# Designing a nanobody against mycoredoxin

The site on mycoredoxin considered here poses a mixed chemical problem. Exposed aromatic rings lie beside positively charged arginines and loops with accessible backbone groups. A binder has to cover the greasy surfaces while offering partners to the polar atoms it shields from water.

The target sequence: MNVSQILPPGLELPEEGSVTMFSTSWCGYCRRLKSQLDRQGIGYTEVNIETTPGTAELVETINGGNQTVPTVLFPDGSSATNPSLAEVEKRLA

The starting nanobody sequence: ELQLVESGGGLVQAGGSLTVSCAASGDMSGVDIMGWSRQAPGKERELVAEIDSDGDIYYADTVKGRFTISRDNAKNTLYLQMNSLKPEDTAMYYCAAEKLITPHGYVTHWGQGTQVTVSG

A model of the two together, with the target as the first chain:
Amino acid sequence: MNVSQILPPGLELPEEGSVTMFSTSWCGYCRRLKSQLDRQGIGYTEVNIETTPGTAELVETINGGNQTVPTVLFPDGSSATNPSLAEVEKRLA
Amino acid sequence: ELQLVESGGGLVQAGGSLTVSCAASGDMSGVDIMGWSRQAPGKERELVAEIDSDGDIYYADTVKGRFTISRDNAKNTLYLQMNSLKPEDTAMYYCAAEKLITPHGYVTHWGQGTQVTVSG
């Protein structure tokens, strides 16, 4: 799914080479992926879906009815649900 | 069904040490991230420490240098060694496990908690 047409107001696609990570305050996989991205020098913007209007709904749409995090948004408007580091690297290549 | 049972809580004097344990049993398939959270009366639950299947560890700033998380995969047991305990460490300590159910989907399992009370 490409989500560029359904982003909530004020949310833009990430820059080339970086990602947007949708997260919550209680998310072990989010913490792990952030640590992995940091080690690889891959930039990201974290968006907490509990506090940013419209983003819980966006993630729910991406995931087909659930709000599983991390959900990662790529510069081309594509997304991935709970991706591995390797999947993120492949999509940015 | 995955079950998590904490034990080892109790009363300890400030400056003392205590180890709490979490025995995991049942369907361990897909279990990856395990960790400890705690909740004091009237406060929100806060993350204490996590360890994943690759051995990567996270500690909350409030416990760094005092607490050590470890995991014995042969016994399916998660540990939290707590040293230099302070009254503010008083809380119910909960074990958690993140269990992958698909390549990208997971559920979080929680134990029932073990009480740690630090006096003094």

Every structure and every effect on binding described here comes from computation, not experiment. Residues are numbered sequentially along each chain, not by an antibody scheme, and CDR1, CDR2 and CDR3 are the nanobody's variable loops. Each variant is made from, and compared with, the best design so far, called the incumbent. All changes are in the binder, and target residues are marked as such.

## The loops around target Tyr29, Arg31 and Arg32

Does predicted binding survive Asp32Phe and Tyr106Leu intact? In CDR1, Asp32 rests against target Tyr29, hydrogen-bonds to it and forms a salt bridge with target Arg32. In CDR3, Tyr106 lies against target Tyr29 and Asn82 and hydrogen-bonds to the backbone of target Val69.

No, it weakens sharply, and the model finds no reliable pose. Both new side chains lack polar groups, so lost bonds are a plausible cause, though the blame cannot be divided.

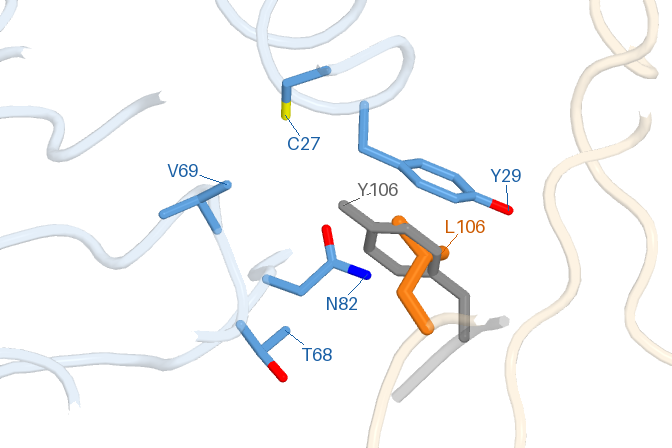
Tyr106Leu, laid onto the earlier design's pose near target Tyr29, Val69 and Asn82, with the old side chain gray, the new one orange and target residues blue. The close-ups each come from a single predicted structure, whose polar contacts are dashed; the description keeps to bonds found in a majority of the models.

Evaluate Tyr58Lys with Tyr106Pro: better binder, worse binder, or equivalent? Tyr58 in CDR2 leans on target Arg31, while Tyr106 spans target Tyr29, Val69 and Asn82.

A worse binder is predicted, and its placement is uncertain. Lysine may be repelled by the arginine, and proline offers neither an aromatic ring nor a hydroxyl.

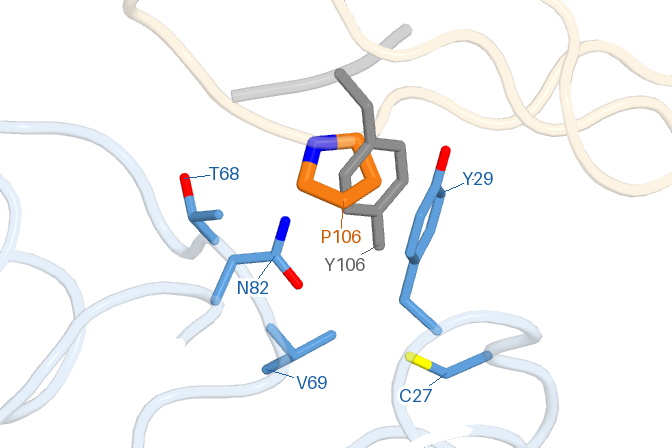
Tyr106Pro beside target Tyr29, Val69 and Asn82.

Is the interaction with the target likely to be reinforced by Tyr58Trp? The tyrosine's partner is target Arg31.

Yes, it is predicted to be reinforced, and this variant becomes the incumbent. Trp58 meets the same arginine, although framework Trp110 loses its contact with target Trp26. The broader indole ring probably gives the arginine's flat, charged end a better surface to lie on.

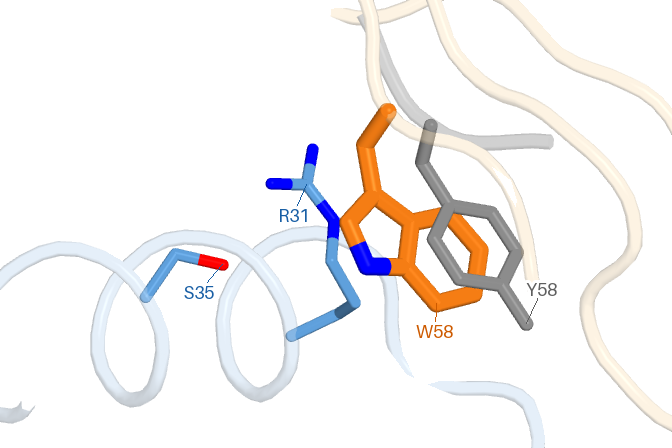
Tyr58Trp beside target Arg31 and Ser35.

Does predicted binding survive Asp52Tyr intact? Asp52 in CDR2 forms a salt bridge with target Arg32.

No, it weakens. Tyr52 presses against that arginine, while binder Ile33 loses touch with it. Binder His104 and Trp110 gain contacts with target Thr81 and Trp26, respectively, but these apparently do not repay the lost charge pair and the rearranged packing.

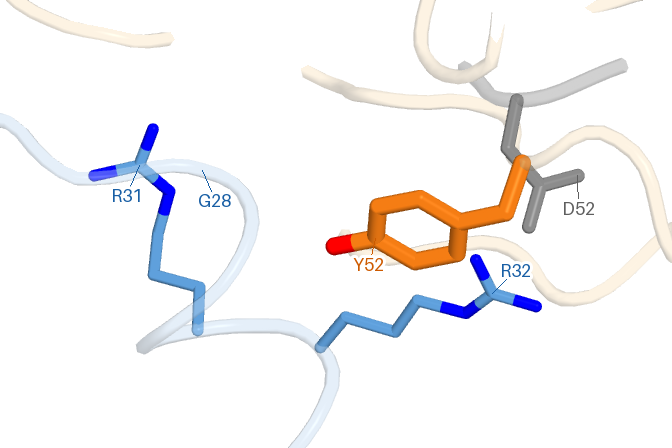
Asp52Tyr near target Gly28, Arg31 and Arg32.

Evaluate Ile33Leu with Glu98Val: better binder, worse binder, or equivalent? Ile33 in CDR1 touches target Gly28, Tyr29 and Arg32, and Glu98 in CDR3 sits against target Tyr29.

A better binder is predicted, and both changes are carried forward. Leu33 keeps target Gly28 and Tyr29, and Val98 stays on that tyrosine. In the framework, Glu44 gains a hydrogen bond to target Asn48, Leu47 pairs its backbone with that of target Ser25, and Trp110 returns to target Trp26. The pair may let the whole nanobody seat more closely, but neither change can claim the gain alone.

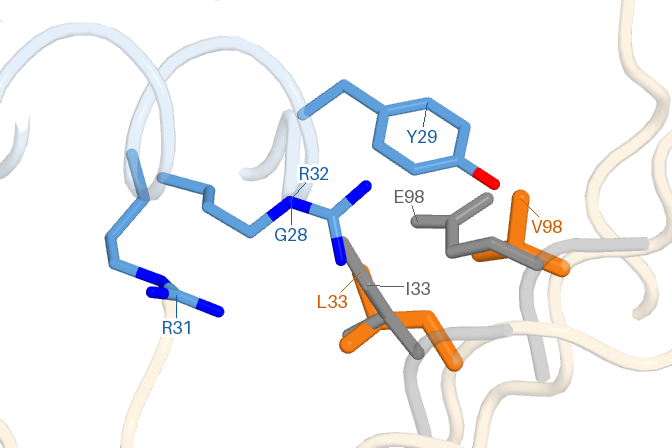
Ile33Leu and Glu98Val near target Gly28, Tyr29 and Arg32.

Is the interaction likely to be reinforced by Asp52Asn with Trp58Gln? In this incumbent, Asp52 only grazes target Arg32, and Trp58 covers target Arg31.

No, it is predicted to be badly undermined, with no dependable pose. Removing a negative charge and an aromatic face together probably leaves CDR2 poorly matched to the arginines.

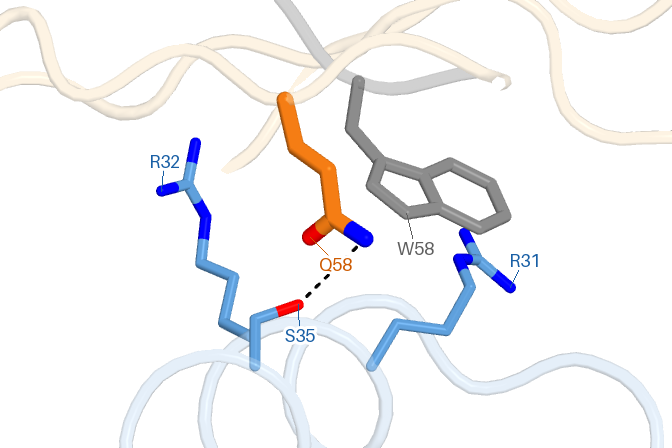
Trp58Gln beside target Arg31, Arg32 and Ser35.

## The margins of CDR1 and CDR2

Does predicted binding survive Met34Thr and Asp56Ser intact? Neither Met34 in CDR1 nor Asp56 in CDR2 has a lasting target contact in the incumbent, although Asp56 pairs with target Arg39 in the starting design.

Yes, and it improves, so both changes join the incumbent. Neither new residue touches the target consistently, but binder Glu50 now nestles against target Arg31, while Tyr106 loses a contact with target Thr68. The effect seems indirect, and the contacts do not really explain it.

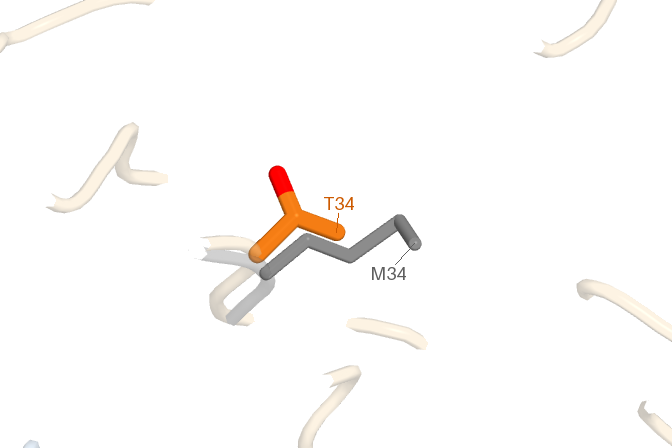
Met34Thr, with no target residue close enough to be drawn.

## The faces around target Tyr29 and Asn82

Evaluate Asp32Pro: better binder, worse binder, or equivalent? Asp32 holds target Tyr29 through packing and a hydrogen bond, and target Arg32 through a salt bridge.

A far worse binder is predicted. Pro32 scarcely reaches the tyrosine, and binder Glu50 loses its close packing against target Arg31. Proline can replace neither polar interaction, which probably accounts for much of the loss.

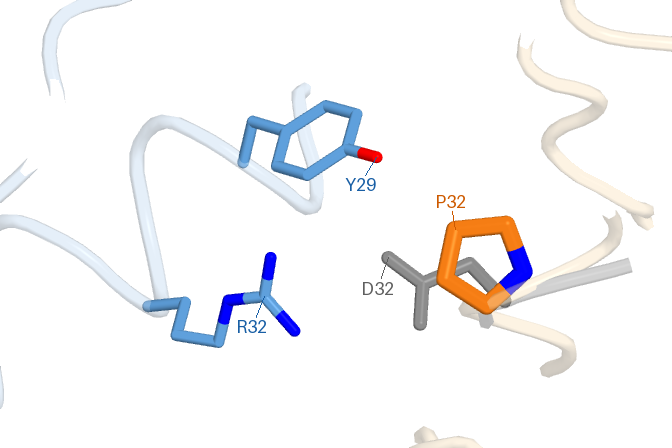
Asp32Pro beside target Tyr29 and Arg32.

Is the interaction likely to be reinforced by His104Thr with Tyr106Lys? His104 in CDR3 hydrogen-bonds with target Asn82 and Glu87, and Tyr106 engages target Tyr29, Val69 and Asn82.

No, the prediction is a severe weakening, and the nanobody cannot be placed with confidence. Replacing both rings probably dismantles the hold of CDR3 around target Asn82.

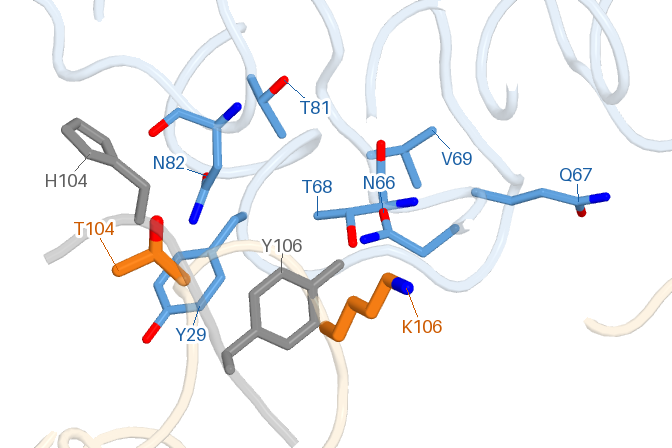
His104Thr and Tyr106Lys, laid onto the earlier design's pose near target Tyr29, Val69 and Asn82.

Does predicted binding survive Asp32Lys intact? The aspartate bonds to both target Tyr29 and target Arg32.

No, it weakens greatly. Lys32 merely brushes the tyrosine, the salt bridge is gone, and binder Glu50 again loosens against target Arg31. Charge repulsion may contribute, but since rigid proline and flexible lysine both fare badly, losing the carboxylate is the simplest shared explanation.

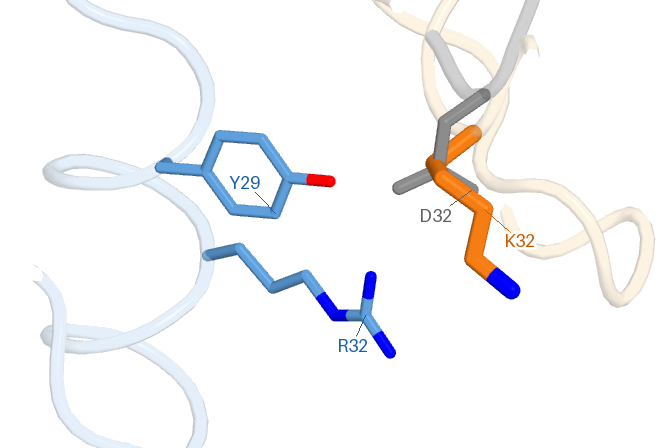
Asp32Lys beside target Tyr29 and Arg32.

## The target's arginine-bearing helix and neighboring loops

Evaluate Glu50His with Tyr106Leu: better binder, worse binder, or equivalent? Binder Glu50, in CDR2, lies against target Arg31 and forms a salt bridge with it. Tyr106 contacts target Tyr29 and Asn82 and bonds to the backbone of target Val69.

A far worse binder is predicted. His50 makes only a hydrogen bond to the arginine. Leu106 touches target Tyr29, Thr68 and Asn82 but lacks the backbone bond, and the His104 backbone loses its bond to target Asn82. Extra packing, including binder Leu47 on target Gly28, seems a poor substitute for these polar links.

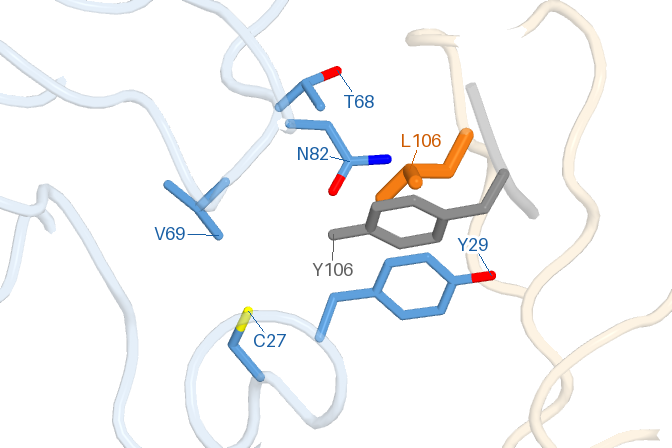
Tyr106Leu among target Tyr29, Thr68, Val69 and Asn82.

Is the interaction likely to be reinforced by Asp32Val with Glu50Asn? These binder acids pair with target Arg32 and Arg31, respectively, and Asp32 also bonds to target Tyr29.

No, it is predicted to be heavily undermined, and no trustworthy pose emerges. Neutral side chains cannot form either salt bridge, which is the likely reason.

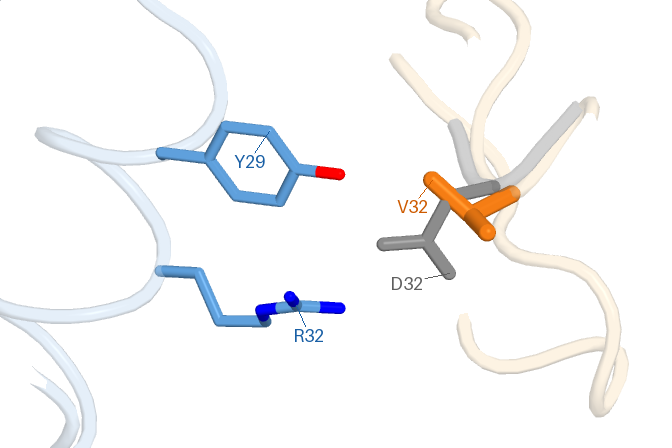
Asp32Val, laid onto the earlier design's pose beside target Tyr29 and Arg32.

Does predicted binding survive Leu33Ile and Val98Asp intact? Leu33 covers target Gly28 and Tyr29, and Val98 touches the same tyrosine.

Yes, it is about unchanged, and the incumbent stays. Ile33 keeps those contacts and adds target Arg32, while Asp98 still meets the tyrosine. Because an acid is tolerated here, the earlier gain at these positions is hard to attribute simply to removing charge. A side chain shorter than glutamate at 98 may matter more, though no variant isolates this.

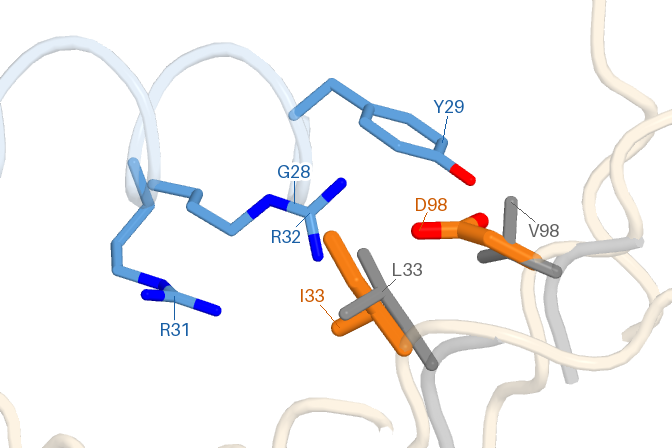
Leu33Ile and Val98Asp near target Gly28, Tyr29 and Arg32.

Evaluate Gly105His with Tyr106Trp: better binder, worse binder, or equivalent? Gly105 in CDR3 makes only glancing contact with target Asn82, while Tyr106 fits among target Tyr29, Val69 and Asn82.

A far worse binder is predicted. His105 skims target Thr68. Trp106 keeps the backbone bond and touches target Trp26, Cys27, Tyr29, Thr68 and Val69, but leaves target Asn82. His104 loses its bonds to that asparagine too, and binder Glu50 loses packing against target Arg31. The added bulk may displace CDR3, showing how a residue can touch more of the target in a poorer design.

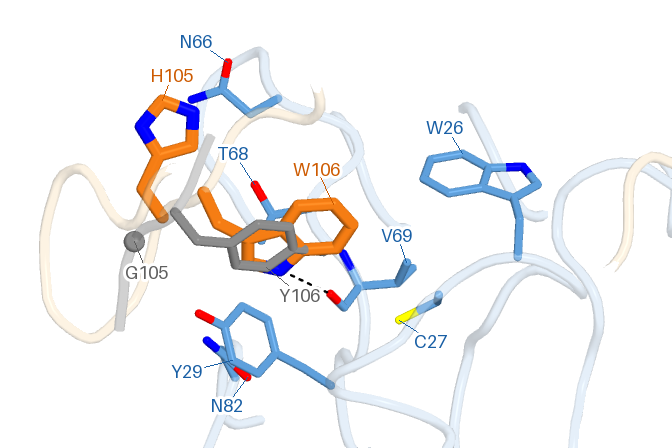
Gly105His and Tyr106Trp near target Trp26, Tyr29, Thr68, Val69 and Asn82.

Is the interaction likely to be reinforced by Trp58Tyr with His104Arg? Trp58 rests on target Arg31, and His104 bonds with target Asn82 and Glu87.

No, it is predicted to be undermined. Tyr58 still meets the arginine, and Arg104 keeps the asparagine bonds while forming a salt bridge with target Glu87. However, binder Arg45 loses a backbone bond to target Ser25, and binder Glu50 and Tyr106 lose packing against target Arg31 and Asn82, respectively. Undoing the favorable tryptophan could explain the decline, so the effect of Arg104 remains unclear.

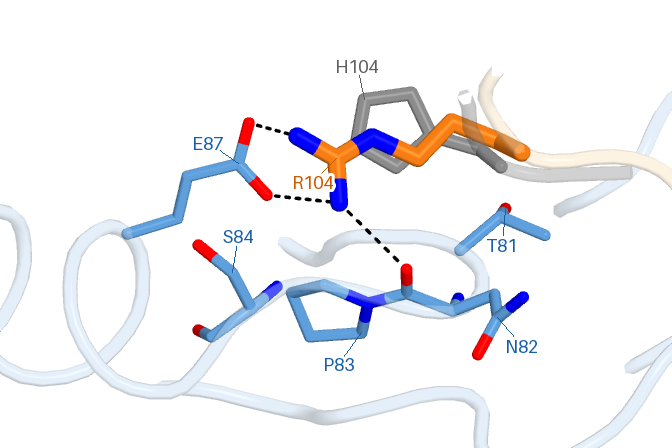
His104Arg beside target Thr81, Asn82 and Glu87.

Does predicted binding survive Glu50Arg intact? Binder Glu50 is the salt-bridge partner of target Arg31 and also lies close against it.

No, it weakens drastically, leaving no credible pose. This single change puts a positive charge where the target's arginine had a negative partner, probably turning attraction into repulsion.

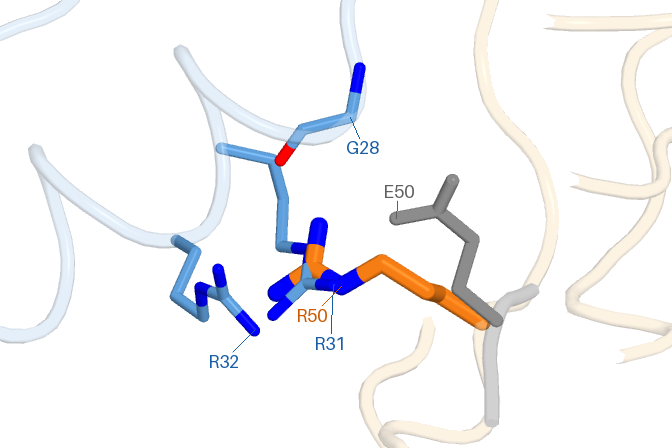
Glu50Arg, laid onto the earlier design's pose near target Gly28, Arg31 and Arg32.

Evaluate His104Arg with Tyr106Asn: better binder, worse binder, or equivalent? His104 bonds with target Asn82 and Glu87, while Tyr106 reaches target Tyr29, Val69 and Asn82.

A far worse binder is predicted. Arg104 pairs with target Glu87, and Asn106 keeps both target Tyr29 and the bond to the target Val69 backbone. Neither holds target Asn82, and binder Glu50 loses packing against target Arg31. This suggests that the backbone bond is insufficient without the fit of the tyrosine ring.

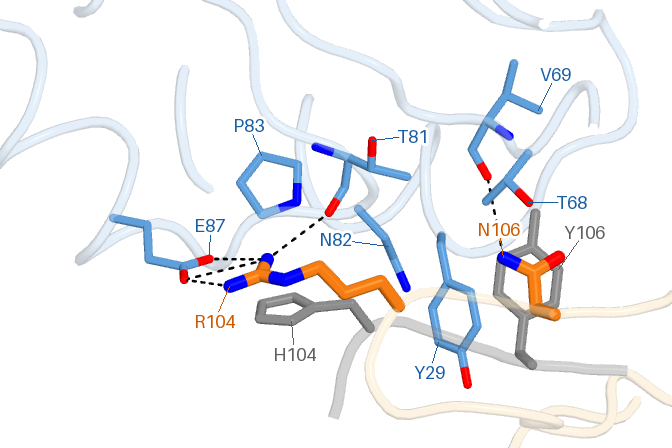
His104Arg and Tyr106Asn near target Tyr29, Val69, Asn82 and Glu87.

Is the interaction likely to be reinforced by Trp58Asp with Leu100Met? Trp58 lies against target Arg31, and Leu100 in CDR3 against target Tyr29.

No, it is predicted to be greatly undermined, and the pose is unresolved. An acid near an arginine sounds attractive, but binder Glu50 already supplies one, and position 58 probably serves better as an aromatic surface. The methionine may also contribute.

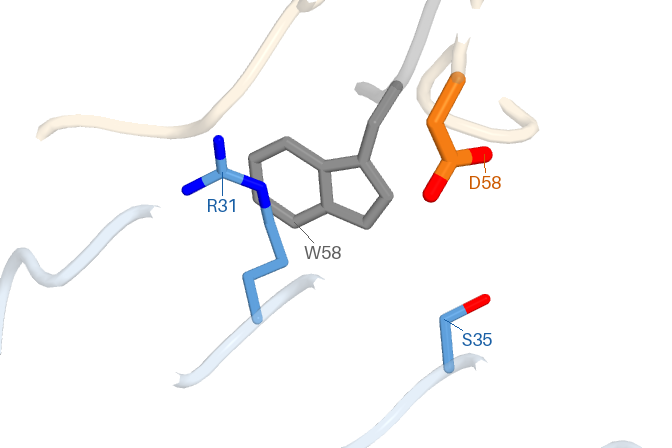
Trp58Asp beside target Arg31 and Ser35.

Does predicted binding survive Asp52Met and Tyr106Leu intact? Asp52 is only just in reach of target Arg32, whereas Tyr106 engages target Tyr29, Val69 and Asn82.

No, it weakens steeply, and the model cannot place the binder reliably. Losing the tyrosine is a likely cause, although removing negative charge near the arginine may add to it.

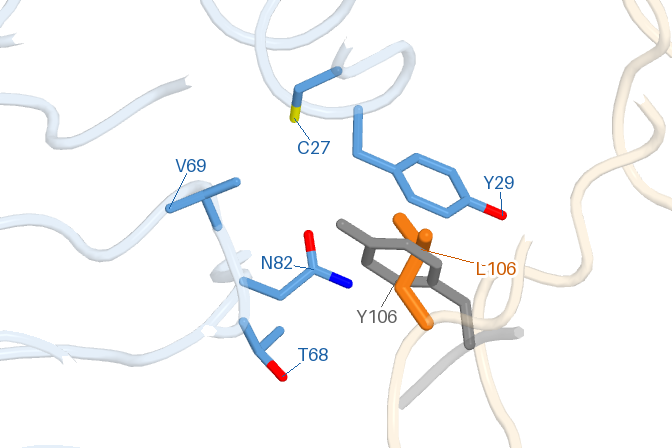
Tyr106Leu, laid onto the earlier design's pose near target Tyr29, Val69 and Asn82.

## The whole interface

The best design carries Ile33Leu, Met34Thr, Asp56Ser, Tyr58Trp and Glu98Val. It is predicted to bind far better than the starting nanobody, and its interface is modelled with confidence.

Its sequence: ELQLVESGGGLVQAGGSLTVSCAASGDMSGVDLTGWSRQAPGKERELVAEIDSDGSIWYADTVKGRFTISRDNAKNTLYLQMNSLKPEDTAMYYCAAVKLITPHGYVTHWGQGTQVTVSG

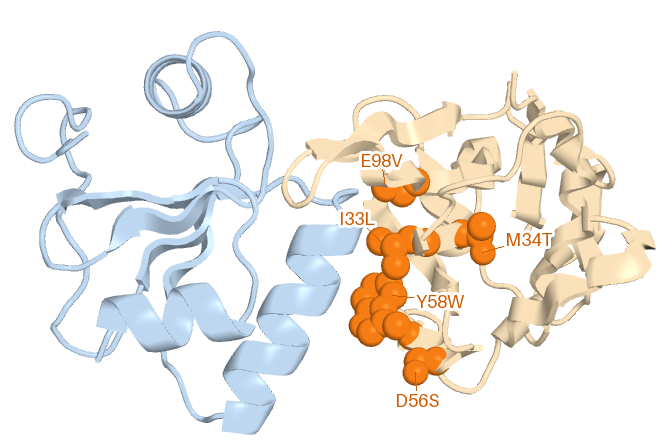
The whole final complex, with the target pale blue, the binder pale orange and the side chains that differ from the start as orange spheres.

The predictions favor a binder that meets the target's arginines with acids and a broad ring. Binder Asp32 serves target Arg32 and Tyr29, while binder Glu50 and Trp58 share target Arg31. Single changes support all three choices.

In CDR3, they favor His104 for its hydrogen bonds around target Asn82, and Tyr106 for its ring and its bond to the target Val69 backbone. Every variant replacing either fares worse, though always with a second change present. Aliphatic residues at binder positions 33, 98 and 100 surround target Tyr29, with some latitude at 33 and 98. Framework Glu44, Arg45, Leu47 and Trp110 extend the interface around target Ser25 and Trp26, but are never varied.

The predictions argue against removing or reversing the charges at binder positions 32 and 50, putting a large uncharged side chain at 52, giving up the ring at 58, or crowding 105 and 106. They favor packing that leaves the salt bridges and backbone hydrogen bonds in place.